Engineer: The target is (S)-ureidoglycine aminohydrolase cupin domain-containing protein, from Alphaproteobacteria.

Target sequence: MATPSIVSFDSVSPEREESLPAAEKLISGTPHQLTENIYEGASGKFFTGFWSSDIGKWHVNYDGEEEFCHILEGEIILTSTEGEAQEFRAGDRFVVPAGFTGTWETVVPCKKLYVISLVG

Starting nanobody, numbered sequentially along the chain: QVQLQESGGGLVQAGGSLRLSCKASGILLSIYPVTWYRQAPGKERELVALITSGGRTNTVDSVKGRFTISRDNVQNTVYLEMNNLKPEDTAVYYCNALHIGQLDKYWGQGTQVTVSS

This is the structural model for those sequences.
Amino acid sequence: MATPSIVSFDSVSPEREESLPAAEKLISGTPHQLTENIYEGASGKFFTGFWSSDIGKWHVNYDGEEEFCHILEGEIILTSTEGEAQEFRAGDRFVVPAGFTGTWETVVPCKKLYVISLVG
Amino acid sequence: QVQLQESGGGLVQAGGSLRLSCKASGILLSIYPVTWYRQAPGKERELVALITSGGRTNTVDSVKGRFTISRDNVQNTVYLEMNNLKPEDTAVYYCNALHIGQLDKYWGQGTQVTVSS
Repeated sequence: MATPSIVSFDSVSPEREESLPAAEKLISGTPHQLTENIYEGASGKFFTGFWSSDIGKWHVNYDGEEEFCHILEGEIILTSTEGEAQEFRAGDRFVVPAGFTGTWETVVPCKKLYVISLVG
Repeated sequence: QVQLQESGGGLVQAGGSLRLSCKASGILLSIYPVTWYRQAPGKERELVALITSGGRTNTVDSVKGRFTISRDNVQNTVYLEMNNLKPEDTAVYYCNALHIGQLDKYWGQGTQVTVSS
């Protein structure tokens, strides 16, 4: 068994996928999303890459996922279903734990570096 | 608007073969991981096989060598080729896709596979 090679982000030319939040989750705006997934682990449970969003707000439910986010550009607000809100902007880093339910709002068009791990 | 449609199930004798299909609309299966699950009566849903966005495949030990997962990017369809079927493979088979950009999981309605002895 050979040791797997280290994957540099610079050595990957990822597919760019455009999307919108699912229509039933959209609250406001037309937040066009762009995803560039750089690496997917062999287990199918680990993902890292870049994601961006235009201004808008939508429901999110981290059902079996946890996510590290590093905001590279822009400004967002995450609000829990219990009404607790936190604002993050360029330079901020945070984790959305599995089980989080609430809303993501992009206030200033944003870009993030993400790491997503599937739990369970 | 994302929809997954399984097809290809049915009744087959032990030792037989079936090919299941999972056709998608509203999501490109080529760039996200796709997993086949199955659920036998009275049992928990279990993973059977997966294909990563890069085309790497993995199957559970109980079906290794008998089941093969593959993807047709032109048809936006993922397949599960099932050979040498056994009665214990009897279950409803579901496909699942994770849309990374939306962080949503999508499930098909399931297709029944029944293997008689």

Analyst: Every structure and binding outcome here is a prediction from modeled complexes, not a measurement.

Engineer: What does S53->A + L103->T do to the nanobody?

Analyst: Predicted affinity decreases. S53 in CDR2 had hydrogen-bonded to target E40, and L103 in CDR3 lay against target Y62 and I116. The candidate has no reliable modeled placement, so contacts cannot explain the loss.

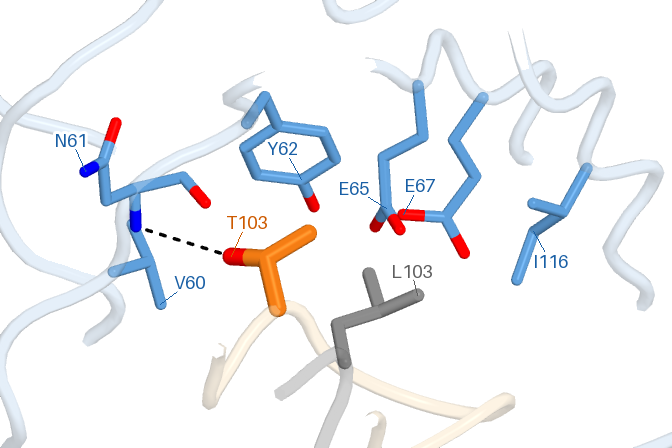
L103->T near target Y62 and I116, with the old side chain gray, the new one orange and target residues blue. Each close-up shows one of several predicted models, with close polar atoms joined by dashes; some don't hold up in repeat predictions, and the text doesn't count them.

Engineer: And S53->P alone?

Analyst: It is predicted to bind much more tightly. Proline gives up serine's hydrogen bonds and only grazes target E40, but binder T52 now bonds to E40, and binder T52 and L50 reach target G44 and K45. Proline may stiffen CDR2 in a useful shape. This becomes the parent sequence.

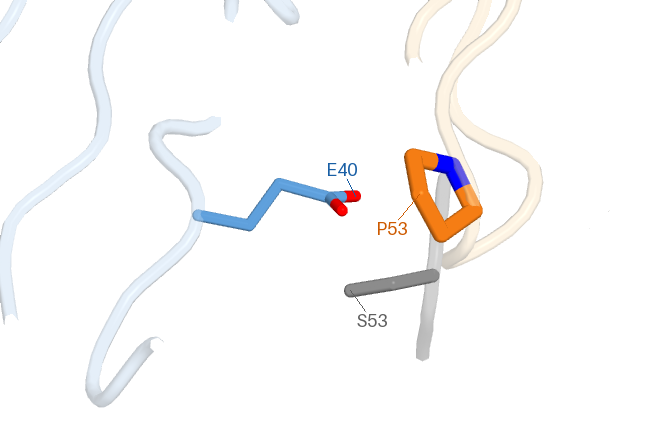
S53->P beside target E40.

Engineer: What about Q102->H + L103->F in CDR3?

Analyst: Computed binding goes down. Histidine leaves target Q33 for W51, W58, V60 and W104, while phenylalanine keeps leucine's partners and adds target E65. The added contacts do not explain the decline.

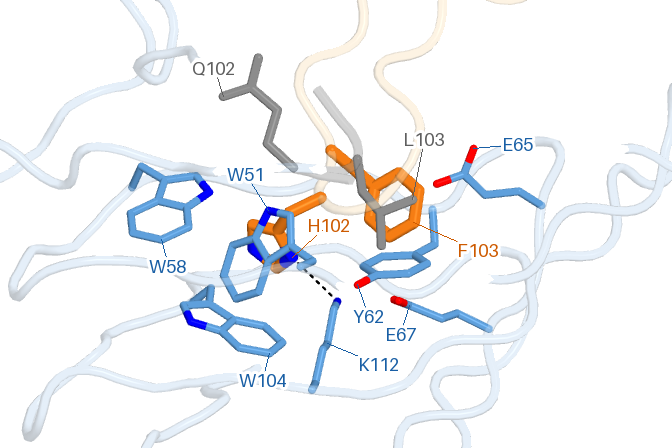
Q102->H + L103->F among target W51, W58, Y62 and W104.

Engineer: Suppose we take L103->K.

Analyst: That is computed to be strongly unfavorable. Lysine forms a salt bridge with target E67, but loses target I116 and approaches the like charge of target K112. Binder K105 also loses its bridge to target E65. This partly hydrophobic site seems to tolerate a positive charge poorly.

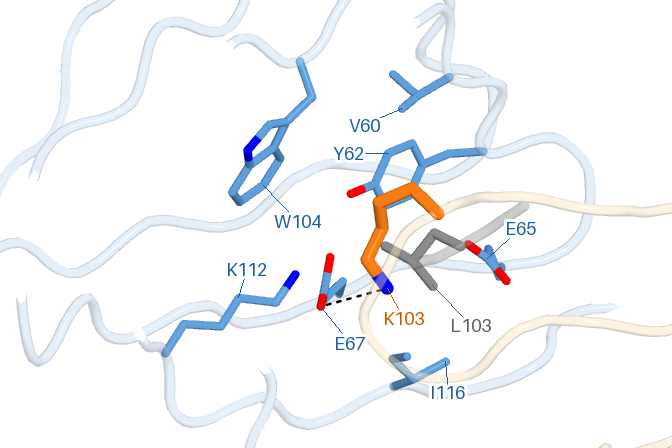
L103->K near target Y62, E67 and K112.

Engineer: How does N58->G in CDR2 fare?

Analyst: The candidate is predicted to bind more weakly. Asparagine hydrogen-bonded to the backbone of target S43, whereas glycine makes no lasting contact and may also loosen the binder's backbone.

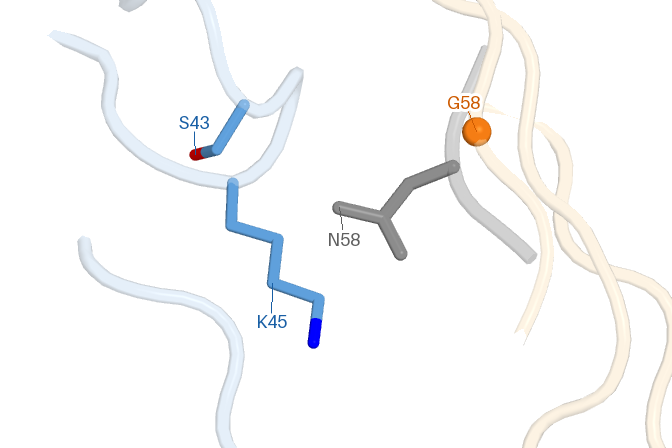
N58->G near target S43 and K45.

Engineer: And G101->A in CDR3?

Analyst: It is predicted to be harmless, with no clear gain. Glycine's backbone bonds to target W51 and K112 give way to contacts with target T35, W51 and Y114, apparently an even trade. The parent sequence keeps glycine.

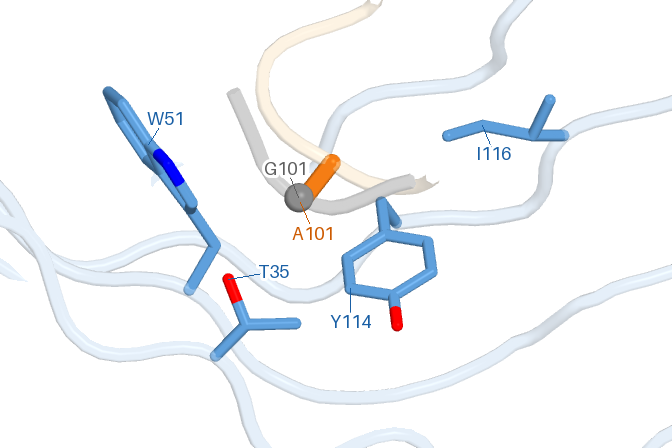
G101->A beside target T35, W51 and Y114.

Engineer: What happens with N58->M + L103->I?

Analyst: Predicted affinity stays about level. Methionine loses the bond to target S43, so that bond appears dispensable here. Isoleucine preserves hydrophobic contact with target Y62 and I116. Neither mutation is carried forward.

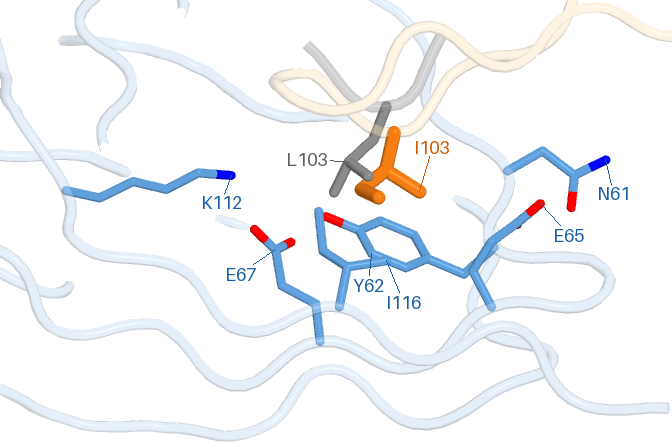
L103->I near target Y62, E65 and I116.

Engineer: What about G101->A + K105->R?

Analyst: Computed binding goes down. Alanine again loses glycine's backbone bonds. Arginine, also in CDR3, keeps the bridge to target E65 and adds bonds to the backbone of target D63 and G64, while binder I31 loses target E17. Alanine alone was neutral, so arginine or the combination may be responsible.

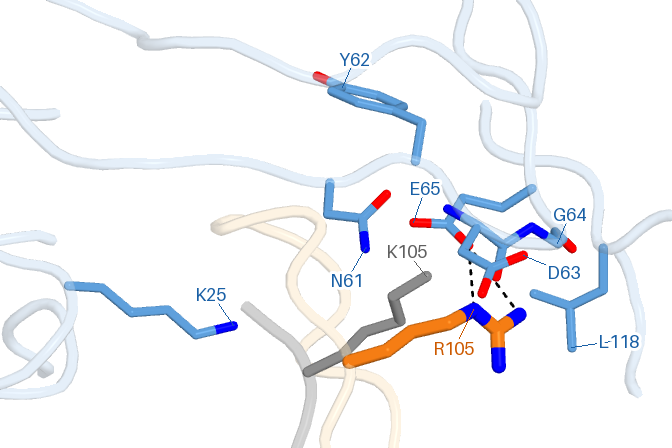
K105->R beside target D63, G64 and E65.

Engineer: How about Y32->R in CDR1?

Analyst: The mutation is predicted to be harmful. Tyrosine only brushed target E17, and arginine forms a salt bridge with it. That looks attractive, so the contacts leave the loss unexplained.

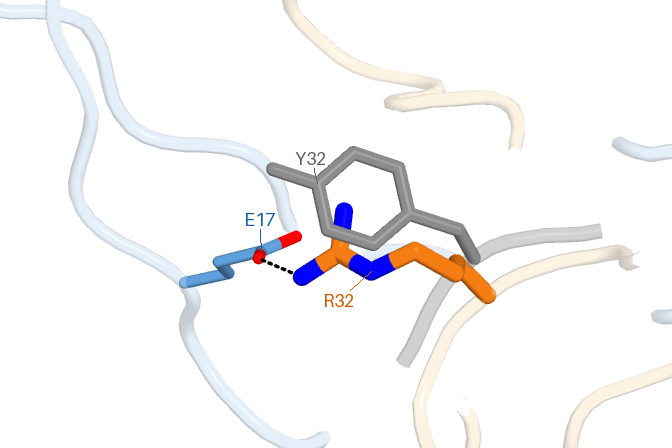
Y32->R beside target E17.

Engineer: And Y32->F?

Analyst: Computed binding is essentially unchanged. Phenylalanine makes no persistent target contact, but tyrosine had little to lose, suggesting its hydroxyl matters little. The parent sequence stands.

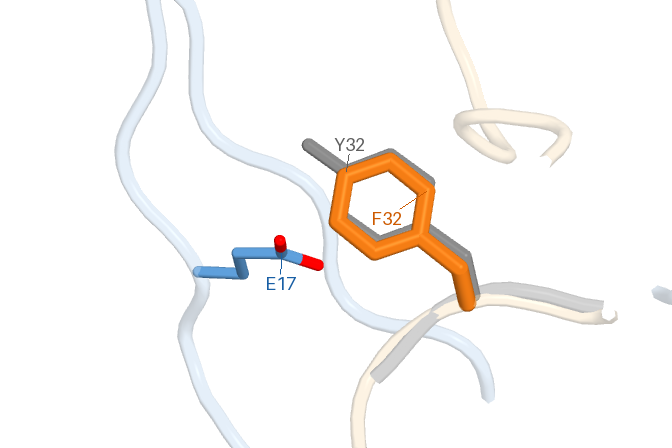
Y32->F near target E17.

Engineer: What does R56->V + Y106->A do?

Analyst: Predicted affinity decreases. In CDR2, arginine lay along target E40, G41 and A42 and bonded to the G41 backbone, while the short valine reaches only target G44. In CDR3, alanine loses a faint contact with target A22. Binder L103 also leaves target E67 and I116. Neither mutation's share is isolated.

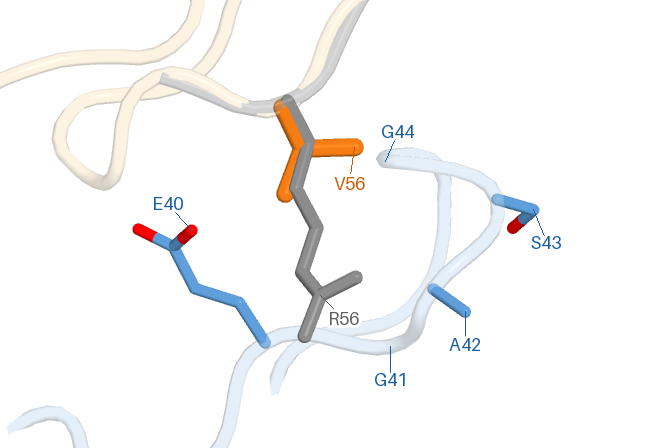
R56->V along target E40, G41, A42 and G44.

Engineer: Suppose we take I31->R + K105->R.

Analyst: Computed binding goes up sharply. In CDR1, R31 replaces a simple touch on target E17 with a salt bridge. R105 keeps the bridge to target E65 and bonds to the backbone of target D63. CDR3 also shifts, with Q102 bonding to target W58 and L103 reaching target W51. This candidate cannot apportion the credit, and both mutations enter the parent sequence.

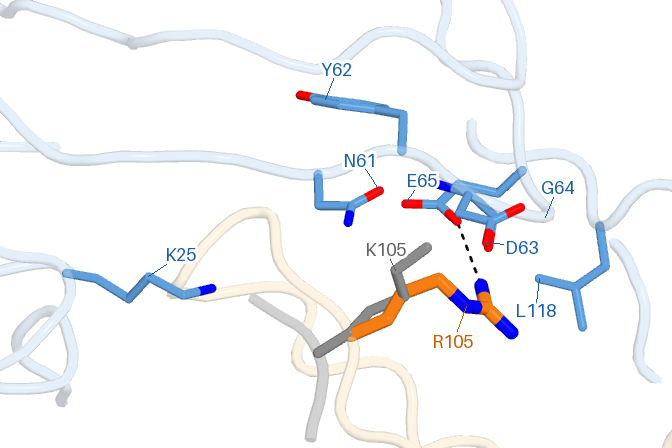
K105->R near target D63, G64 and E65.

Engineer: What about Y32->Q + N58->D?

Analyst: The pair is computed to be unfavorable. Glutamine has no stable target contact, and aspartate loses asparagine's bond to target S43. Binder L103 also loses target V60, N61 and Y62, so the cost may lie partly in CDR3.

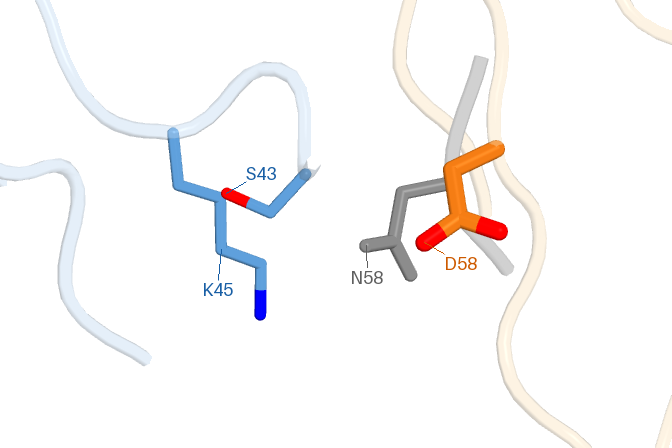
N58->D near target S43 and K45.

Engineer: And R31->H + Q102->N?

Analyst: This candidate is predicted to bind more weakly. Histidine loses the bridge to target E17. The shorter asparagine keeps a bond to the target L20 backbone and adds one to target Q33, but loses target P21 and W58. Either change could contribute.

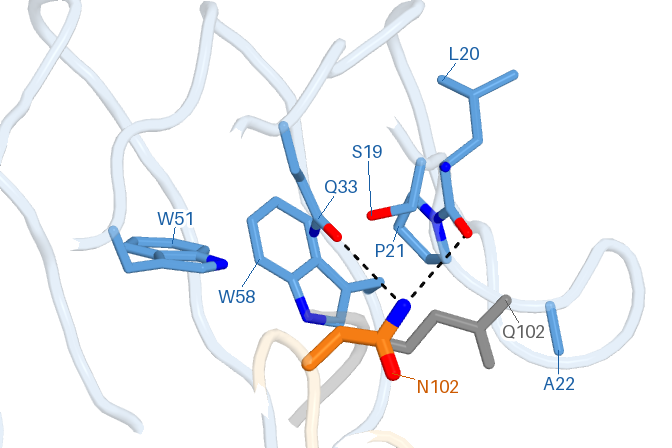
Q102->N among target L20, P21, Q33 and W58.

Engineer: How does R31->H fare alone?

Analyst: Predicted affinity decreases steeply. Histidine, shorter and mostly uncharged, only skims target E17 where arginine formed a salt bridge, and CDR3 loses contacts with target W51 and W58. This points to a real role for R31 in the model.

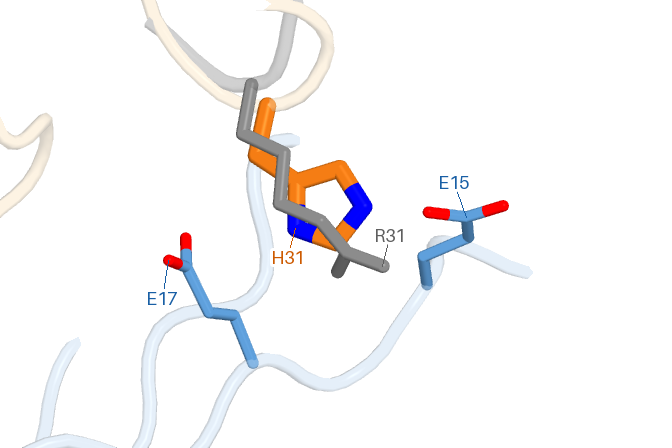
R31->H near target E15 and E17.

Engineer: What happens with P53->R + G54->P in CDR2?

Analyst: It is predicted to be very harmful. Arginine leaves the edge of target E40 to bridge to target E15 and E17, while proline, lacking an amide hydrogen, loses glycine's backbone bond to E40. Binder T52 and R56 shed contacts too, suggesting a disturbed loop.

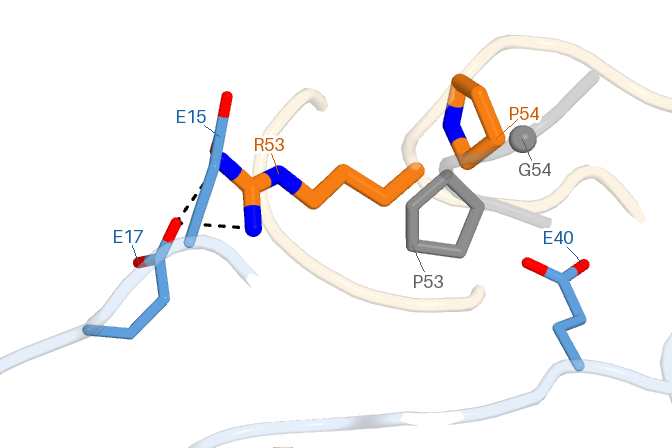
P53->R + G54->P near target E15, E17 and E40.

Engineer: And I100->L + R105->K in CDR3?

Analyst: Computed binding goes down. Leucine keeps target I116 but trades Y114 for T35, N37 and F47. Lysine retains the bridge to target E65. Binder Q102 loses target L20 and P21, and binder L103 loses target W51, so the loop may sit less well, though neither mutation is isolated.

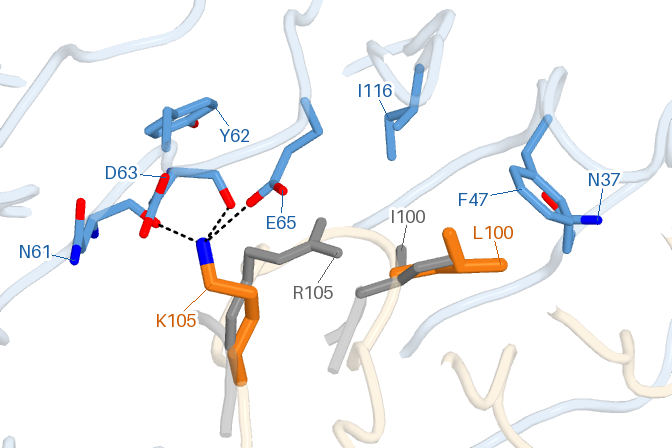
I100->L + R105->K near target F47, D63, E65 and I116.

Engineer: What about R31->F?

Analyst: The candidate is predicted to bind far more weakly. Phenylalanine touches target E17 but cannot pair with its charge, and CDR3 contacts with target W51 and W58 are lost. As with histidine, a ring seems no substitute for a long, positive side chain.

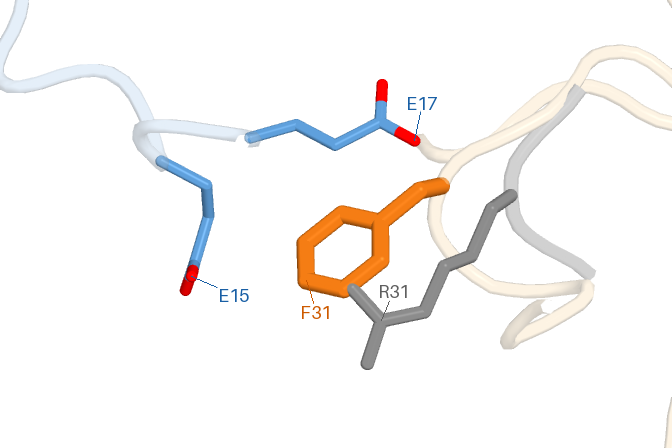
R31->F near target E15 and E17.

Engineer: And Y32->F + L103->A?

Analyst: That is computed to be highly unfavorable. Phenylalanine again makes no lasting contact. Alanine keeps target V60, Y62 and the backbone bond with N61, but no longer reaches target W51, W58 and W104. Since Y32->F was neutral in an earlier parent sequence, the underfilled aromatic pocket is the likelier cause.

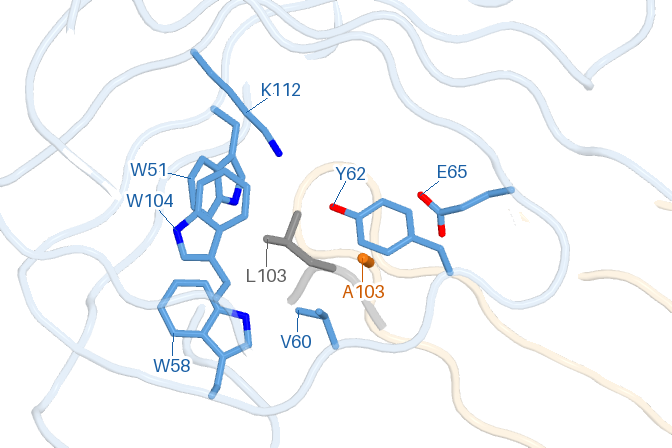
L103->A among target W51, W58, Y62 and W104.

Engineer: Which design comes out best overall?

Analyst: The one carrying I31->R + S53->P + K105->R. It has a confidently modeled interface and is predicted to bind much more tightly than the start.

Its sequence is: QVQLQESGGGLVQAGGSLRLSCKASGILLSRYPVTWYRQAPGKERELVALITPGGRTNTVDSVKGRFTISRDNVQNTVYLEMNNLKPEDTAVYYCNALHIGQLDRYWGQGTQVTVSS

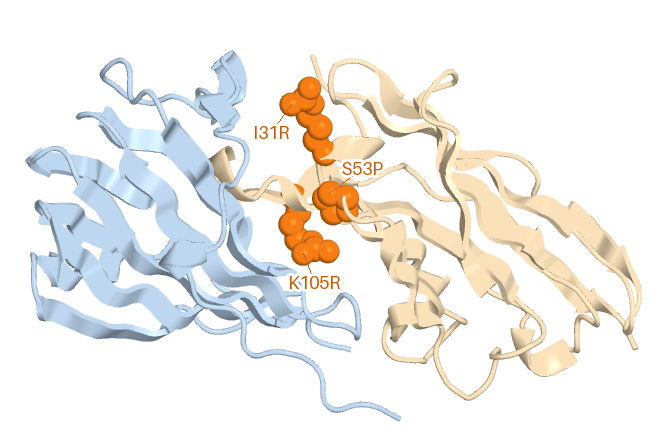
The final complex, with the target pale blue, the binder pale orange and side chains that differ from the start as orange spheres.

Engineer: So what does this target want from a binder?

Analyst: The predictions favor a hydrophobic CDR3 anchor surrounded by well-placed charges. Binder position 103 suits leucine, filling the pocket of target W51, W58, V60, Y62 and W104. Isoleucine also appears tolerated. Nearby, binder I100 rests against target Y114 and I116, and binder Q102 bonds to target L20 and W58.

Arginine is favored at binder position 31, facing target E17. The best design also pairs binder R105 with target E65 and binder D104 with target K25, though arginine's advantage at 105 is never isolated. In CDR2, proline is favored at 53, with T52, G54 and R56 engaging target E40.

The predictions argue against lysine and probably alanine at binder position 103, histidine or phenylalanine at 31, and glycine at 58. They also discourage adding salt bridges indiscriminately: candidates with new ones from binder positions 32, 53 and 103 all have lower computed binding.